The starting design was a 68-residue minibinder modelled against a bacterial N-acetyltransferase. All structures and effects described here were computed, not measured.

Target sequence: MKGLLEDDVLRLRALEPEDLDLLYKWENDTELWEAGSGIAPFSRKILWDYIENYSPDIYAAKQLRLMIVLKSTDEAVGTLDLYDFDPDNRRAGIGILIDRAHSGKGYGSRALNLAVVYARRFIEMHQLWAVVAIDNGASLSVFRKSGFKICGRLRSWLRRCSTYVDAYVLQHLAD

Starting design: SVEDYEVARIGVKEKDAKRILRYFEDNGIKAENVALFQSAEKGKVSVLANRKRYLFDLETETLVEIPR

Co-folded model of the target and the binder:
């Protein structure tokens, strides 16, 4: 049996009840929130209800959230999400978040590559797409290294205090 | 051999995944890629293979196709 949700460093896994505190921290971190897709802050009750009703079957749930863990320590270093799942058009959006304490170690790129393989080979996506703030060079580098290409620019997409920033739209198309 | 399958398992123990893949082999079910997901129904595993979805009952070792 050859595992495809892991490499020699990382494993992607289902959510577990013990993940609540980390998810709460990450979903409500304004610095991560401002750098990412702009996902709204979640209460503990909303997150608890989400975990209680969690299913890793994207066809049933229409969305898939996975924890990114180090195989050596079993420590969760981030999370990724396949969302806006559209099996008829064989596309889904993807978001990824690495805890700042674990940034700059290639974990984002590794996890993204694993998710792309899963999406292509198991749920038969024709494409994945991502939305990244134009000033988030680290995230842009991760997506572009994983074969995503910029296909558009959304003007004034993200609100930052007293101003707005544009976002790139990126796609990873099947060959 | 069970070791020849490419498997994605999410919330499924390795021992249970091996049982399901052995069932595939014993019943001549060929699949290159098999995805296994924990199911809300206790004792069962959701299976995606060959463009079809299934539910596998670990107690009875039966496989039933379900809608995609």
């Amino acid at each position: 049996m050859k595992g495809l949700l892991e490499d020699d460093v990382l494993r992607l896994r289902a959510l577990e009840p013990e993940d609540l505190d980390l998810l709460y921290k990450w979903e409500n971190d304004t610095e991560l929130w401002e750098a990412g897709s702009g996902i709204a802050p979640f209460s503990r009750k909303i997150l608890w209800d989400y975990i209680e009703n969690y299913s890793p079957d994207i066809y049933a749930a229409k969305q898939l959230r996975l924890m990114i863990v180090l195989k050596s320590t079993d420590e969760a270093v981030g999370t990724l999400d396949l969302y806006d799942f559209d099996p008829d058009n064989r596309r889904a959006g993807i978001g990824i978040l690495i805890d700042r304490a674990h940034s700059g170690k290639g974990y984002g790129s590794r996890a993204l590559n694993l998710a792309v393989v899963y999406a292509r080979r198991f749920i038969e996506m024709h494409q994945l797409w991502a939305v990244v703030a134009i000033d988030n060079g680290a995230s842009l580098s991760v997506f572009r290294k994983s074969g995503f290409k910029i296909c558009g620019r959304l003007r004034s997409w993200l609100r930052r205090c007293s101003t707005y920033v544009d976002a790139y739209v990126l796609q990873h198309l099947a060959d | 051999s069970v070791e020849d399958y490419e498997v994605a398992r999410i919330g499924v123990k390795e021992k249970d995944a091996k049982r399901i893949l052995r069932y595939f082999e014993d019943n001549g079910i060929k699949a290159e890629n098999v995805a296994l997901f924990q199911s809300a129904e206790k004792g069962k595993v959701s299976v995606l293979a060959n463009r079809k979805r299934y539910l596998f009952d670990l107690e009875t070792e039966t496989l039933v196709e379900i809608p995609r």

The binder's N-terminal loop formed backbone hydrogen bonds with target Met1, Lys2 and Leu4, and its first helix rested against Met1. Binder Ala8, Ile10, Ala35 and Phe37 covered a largely hydrophobic target surface that included Leu5, Pro56, Tyr118 and Phe122. Salt bridges reached target Asp57, Arg121 and Glu124. Each round modified the best design so far, called the parent.

Round 1 changed loop residue Arg51, which formed a salt bridge with target Glu124, to Gly. The variant was predicted to bind about as well as the parent and was set aside. Its pose was uncertain, but the bridge appeared dispensable.

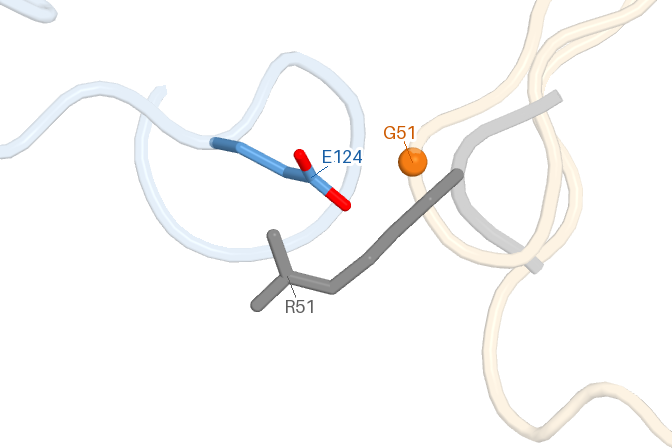
Arg51 to Gly beside target Glu124, with the old side chain gray, the new one orange and target residues blue. The close-ups each come from a single predicted structure, whose polar contacts are dashed; the text goes by what most predictions agree on, which may be fewer bonds.

Round 2 combined Glu6 to Trp with Glu14 to Leu. Loop residue Glu6 had touched target Lys2 and Leu4 and paired with Arg121, while helical Glu14 had touched target Met1. Modeling suggested that the binder retained its affinity, and the parent stayed. Both new residues kept the packing, perhaps offsetting the loss of the salt bridge and of binder Arg68's hydrogen bond to target Tyr59.

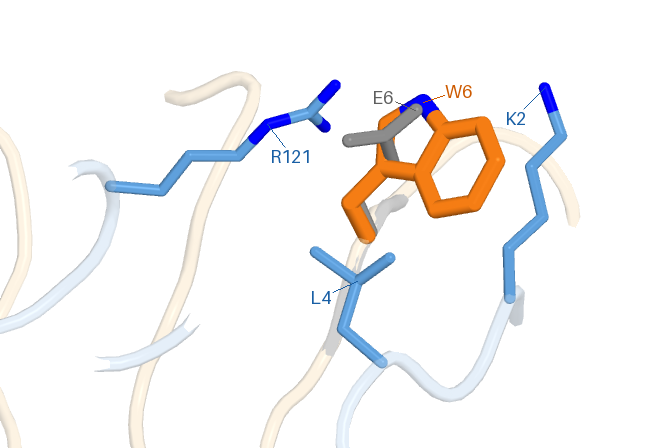
Glu6 to Trp beside target Lys2, Leu4 and Arg121.

Round 3 changed Glu6 to Phe and Ala8, a strand residue against target Leu5, Tyr118 and Phe122, to Val. Predicted affinity held steady, and neither replacement was kept. No reliable pose showed how the larger side chains fitted.

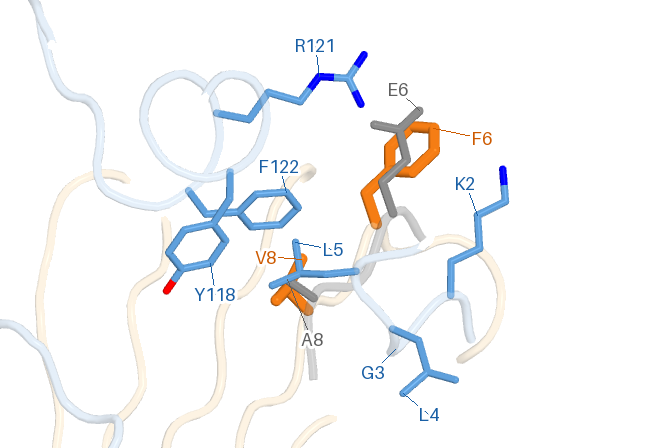
Glu6 to Phe and Ala8 to Val near target Leu4, Leu5, Tyr118, Arg121 and Phe122.

Round 4 paired Tyr5 to Lys with Arg19 to Lys. The loop backbone at Tyr5 had hydrogen-bonded to target Lys2, whereas helical Arg19 had no lasting contact. Computed binding was essentially unaltered, and the parent remained. The pose was unresolved, but plausibly neither original side chain contributed much.

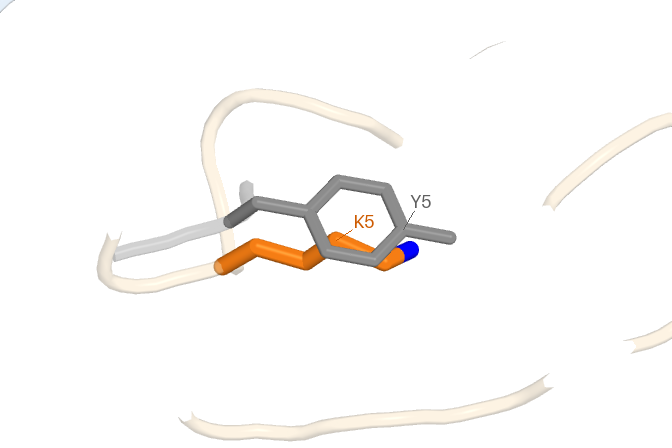
Tyr5 to Lys, with no target residue near enough to draw.

Round 5 changed Phe37, on the second strand against target Pro56, Asp57 and Tyr118, to His. The modelled interaction was largely unaffected, and Phe37 stayed. Histidine still touched Asp57 and hydrogen-bonded to Tyr118 but left Pro56. Binder Ile10 gained contact with target Leu64, while binder Arg68 lost its bond to target Tyr59, so gains and losses may have cancelled.

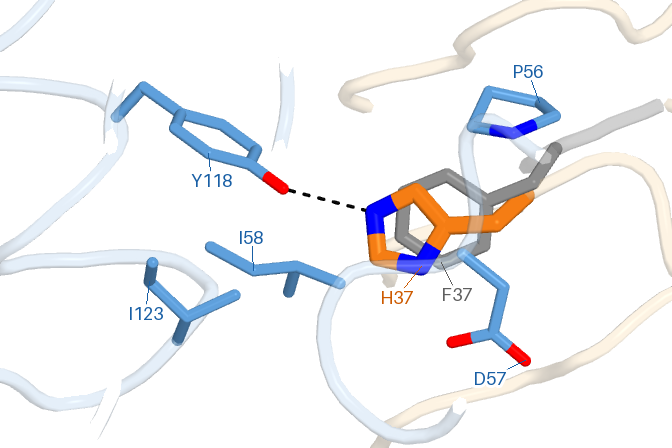
Phe37 to His near target Pro56, Asp57 and Tyr118.

Round 6 changed Arg53 to Val on the fourth strand, where arginine had paired with target Asp57 and leaned on Tyr59. The variant was predicted to bind much like the parent and was not kept. Without a dependable pose, this tolerance went unexplained.

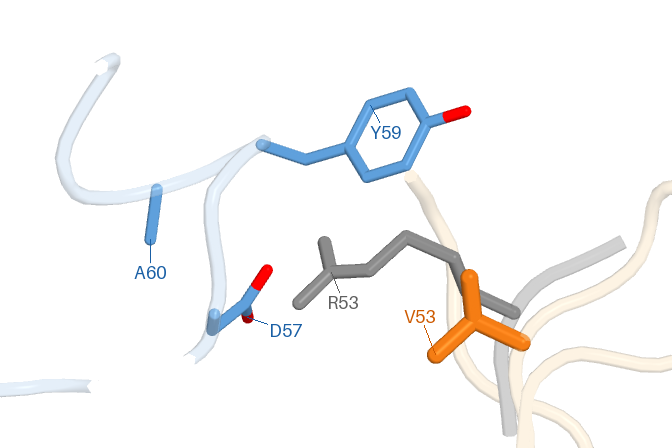
Arg53 to Val beside target Asp57, Tyr59 and Ala60.

Round 7 made two loop replacements, Gln38 to His and Arg68 to Lys. Gln38 had touched target Pro56, and Arg68 had bonded to target Tyr59 and Glu124. Modeling suggested that the binder gained affinity, and this variant became the parent. His38 stayed on Pro56, and Lys68 lay against Tyr59 while keeping the Glu124 salt bridge, although binder Val2 lost its backbone bond to target Met1. Either new side chain may have packed better; this round did not separate them.

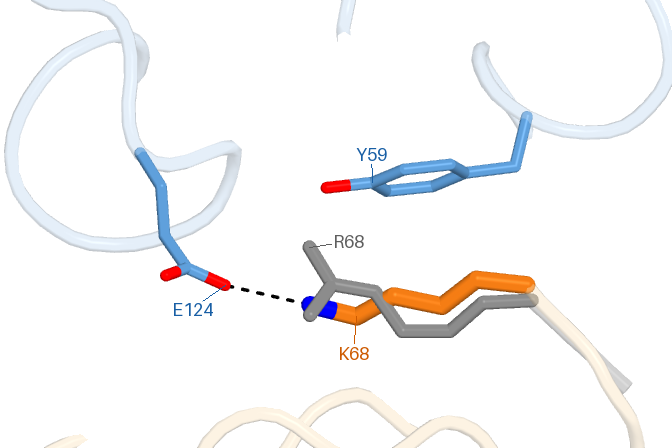
Arg68 to Lys beside target Tyr59 and Glu124.

Round 8 changed Tyr5, the backbone partner of target Lys2, to Phe. With this introduced, predicted affinity barely moved, and Tyr5 stayed. The backbone bond persisted, suggesting that the hydroxyl mattered little.

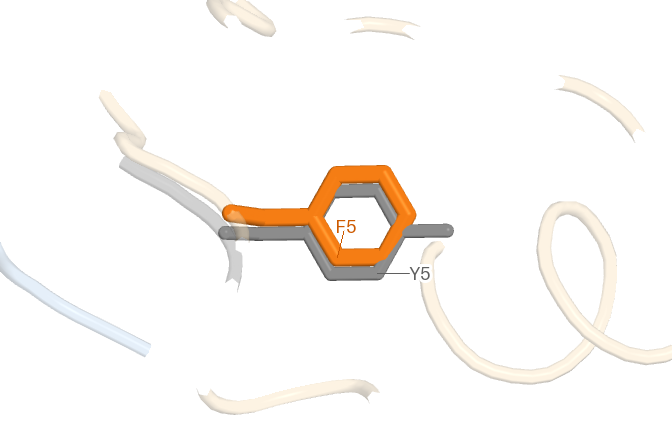
Tyr5 to Phe, with no target residue within drawing range.

Round 9 changed Leu21, a helix residue against target Met1, to Phe. The computation gave weaker binding, so Leu21 was retained. The variant could not be placed reliably, but a rigid ring may have crowded the methionine.

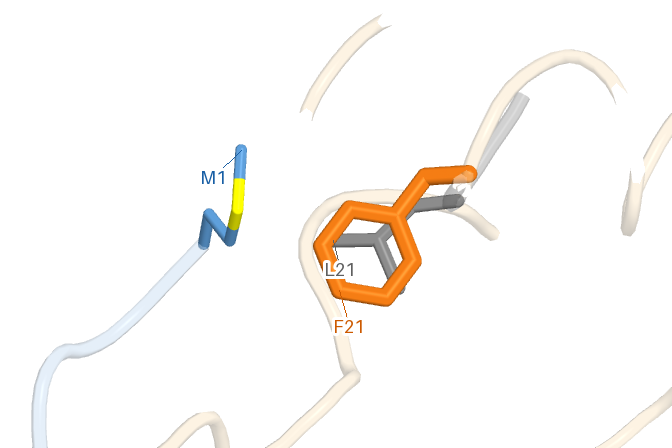
Leu21 to Phe beside target Met1.

Round 10 changed Lys18, which in the parent also touched target Met1 from that helix, to Arg. The predicted interaction benefited, and Arg18 was carried forward. It touched the same methionine, so the contacts did not explain the gain.

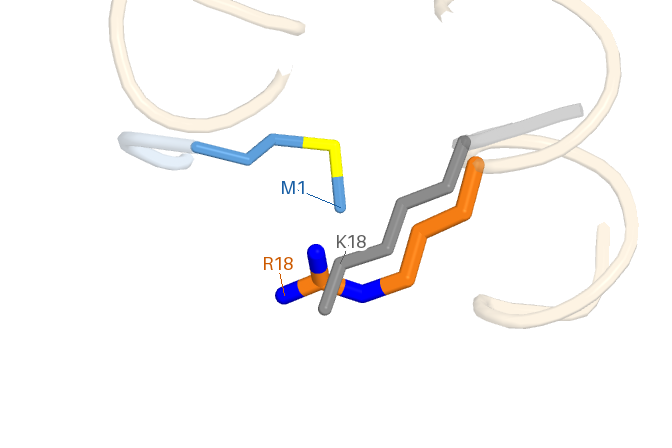
Lys18 to Arg beside target Met1.

Round 11 combined Ile10 to Val with His38 to Tyr. Strand residue Ile10 had nestled among target Leu5, Ala14, Pro56, Leu66 and Tyr118, and His38 had touched Pro56. The variant was predicted to bind worse and was dropped. Valine no longer reached Leu66 or Tyr118, tyrosine only grazed Pro56, and binder Glu6 lost a salt bridge to target Lys2. An underfilled hydrophobic pocket was a plausible cause, though neither replacement was tested alone.

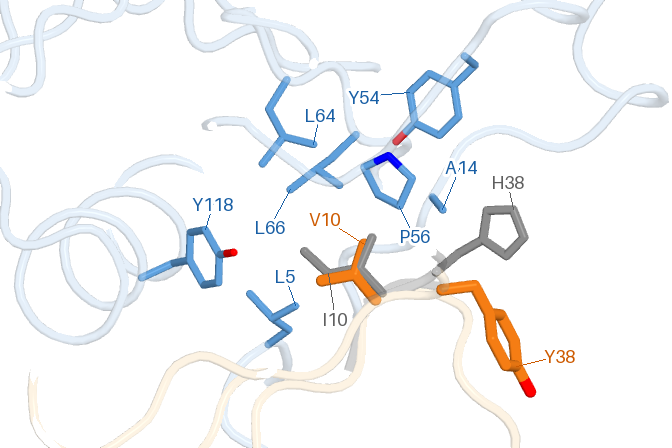
Ile10 to Val and His38 to Tyr among target Leu5, Ala14, Pro56, Leu66 and Tyr118.

Round 12 changed Arg9, a strand residue that only brushed target Leu5, to Tyr. Modeling suggested a loss of affinity, and the parent stood. Tyrosine met target Met1, and binder Val2 regained its bond there. However, binder Glu6 lost contact with target Lys2, and binder Asn33 lost its hydrogen bond to target Arg121, which may have outweighed those gains.

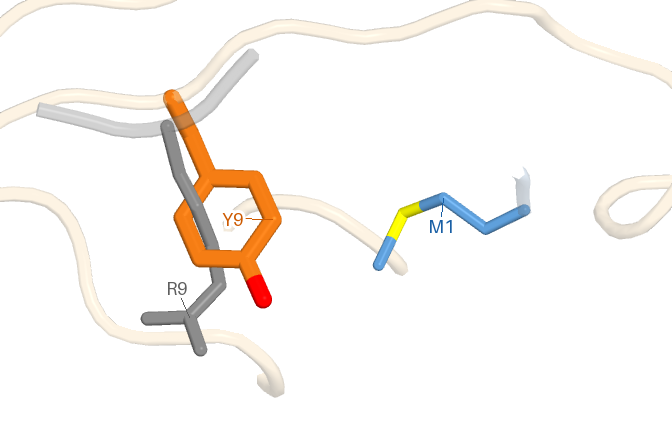
Arg9 to Tyr beside target Met1.

Round 13 returned Lys68, which lay on target Tyr59 and paired with Glu124, to Arg. Predicted affinity fell, and Lys68 stayed. Arginine kept both contacts and added a hydrogen bond to Tyr59, but binder Asn33 lost its bond to target Arg121. This isolated reversal suggested that lysine had contributed in round 7, and that an extra local bond need not improve the whole interface.

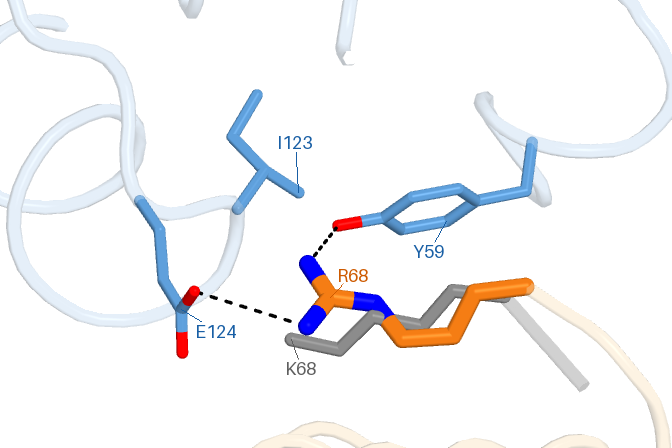
Lys68 to Arg beside target Tyr59, Ile123 and Glu124.

Round 14 paired Ala35 to Lys with Arg53 to Trp. Strand residue Ala35 had sat against target Phe122, and Arg53 against target Asp57 and Tyr59. Computed binding was far weaker, and both replacements were discarded. No trustworthy pose emerged. Because valine had been tolerated at position 53, losing the salt bridge seemed an insufficient explanation; tryptophan's bulk or a charge against Phe122 was more likely responsible.

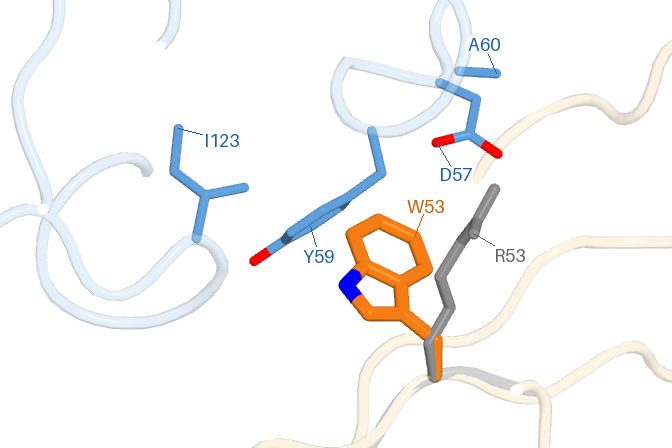
Arg53 to Trp, overlaid on the parent's pose, near target Asp57, Tyr59, Ala60 and Ile123.

Round 15 changed Tyr5, bonded through its backbone to target Lys2, to Glu, and Lys68, the partner of target Tyr59 and Glu124, to Tyr. The predicted interaction suffered greatly, and the parent was retained. The pose was uncertain. Removing the positive charge beside Glu124 may have been costly, but an effect of Glu5 could not be excluded.

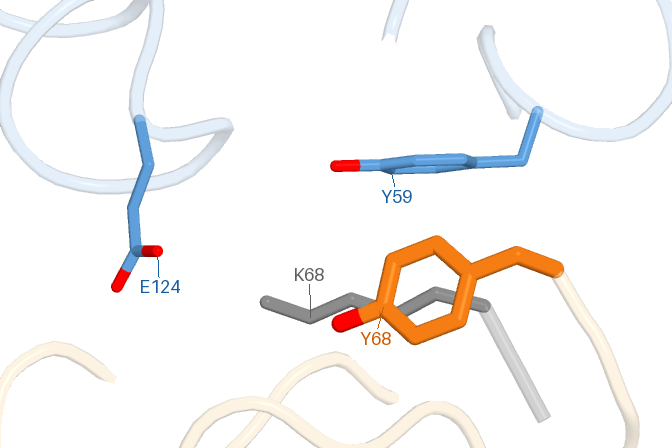
Lys68 to Tyr beside target Tyr59 and Glu124.

Round 16 combined Phe24 to Tyr with Arg53 to Lys. Helical Phe24 had no consistent target contact, while Arg53 had engaged target Asp57 and Tyr59. The variant was predicted to bind far better and became the parent. Lys53 kept the Asp57 salt bridge but left Tyr59, Tyr24 made no lasting contact, and binder Asn33 gained packing against target Arg121. Lysine may have fitted better, or tyrosine may have acted through the binder's fold; neither could be credited alone.

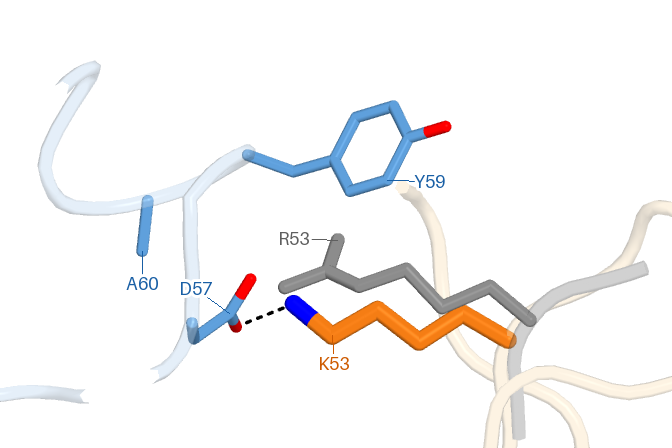
Arg53 to Lys beside target Asp57, Tyr59 and Ala60.

This variant was the best overall and was predicted to bind far better than the starting design. It carried Lys18 to Arg, Phe24 to Tyr, Gln38 to His, Arg53 to Lys and Arg68 to Lys.

Final design: SVEDYEVARIGVKEKDARRILRYYEDNGIKAENVALFHSAEKGKVSVLANRKKYLFDLETETLVEIPK

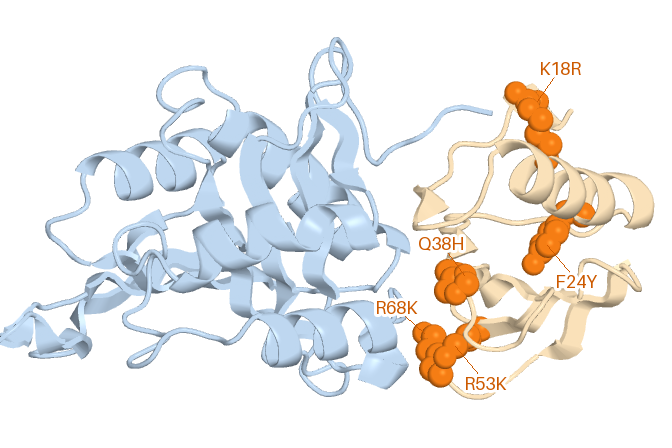
The final complex, with the target pale blue, the binder pale orange and side chains that differ from the start as orange spheres.

Overall, the predictions favored a binder whose backbone at positions 3, 5 and 7 paired with the target's N-terminus, with Leu21 against target Met1 and arginine at nearby position 18. The target's hydrophobic surface was covered by small alanines at 8 and 35, a pocket-filling isoleucine at 10, and rings at 37 and 38. Binder Glu6 and Asn33 engaged target Arg121, and the best design met target Asp57 and Glu124 with lysines at 53 and 68, although only the latter was compared with arginine in isolation.

The predictions disfavored Phe21, Tyr9 and Arg68 individually in the binder. They also disfavored Val10 with Tyr38 and, most strongly, Lys35 with Trp53 and Glu5 with Tyr68, each tested only as a pair.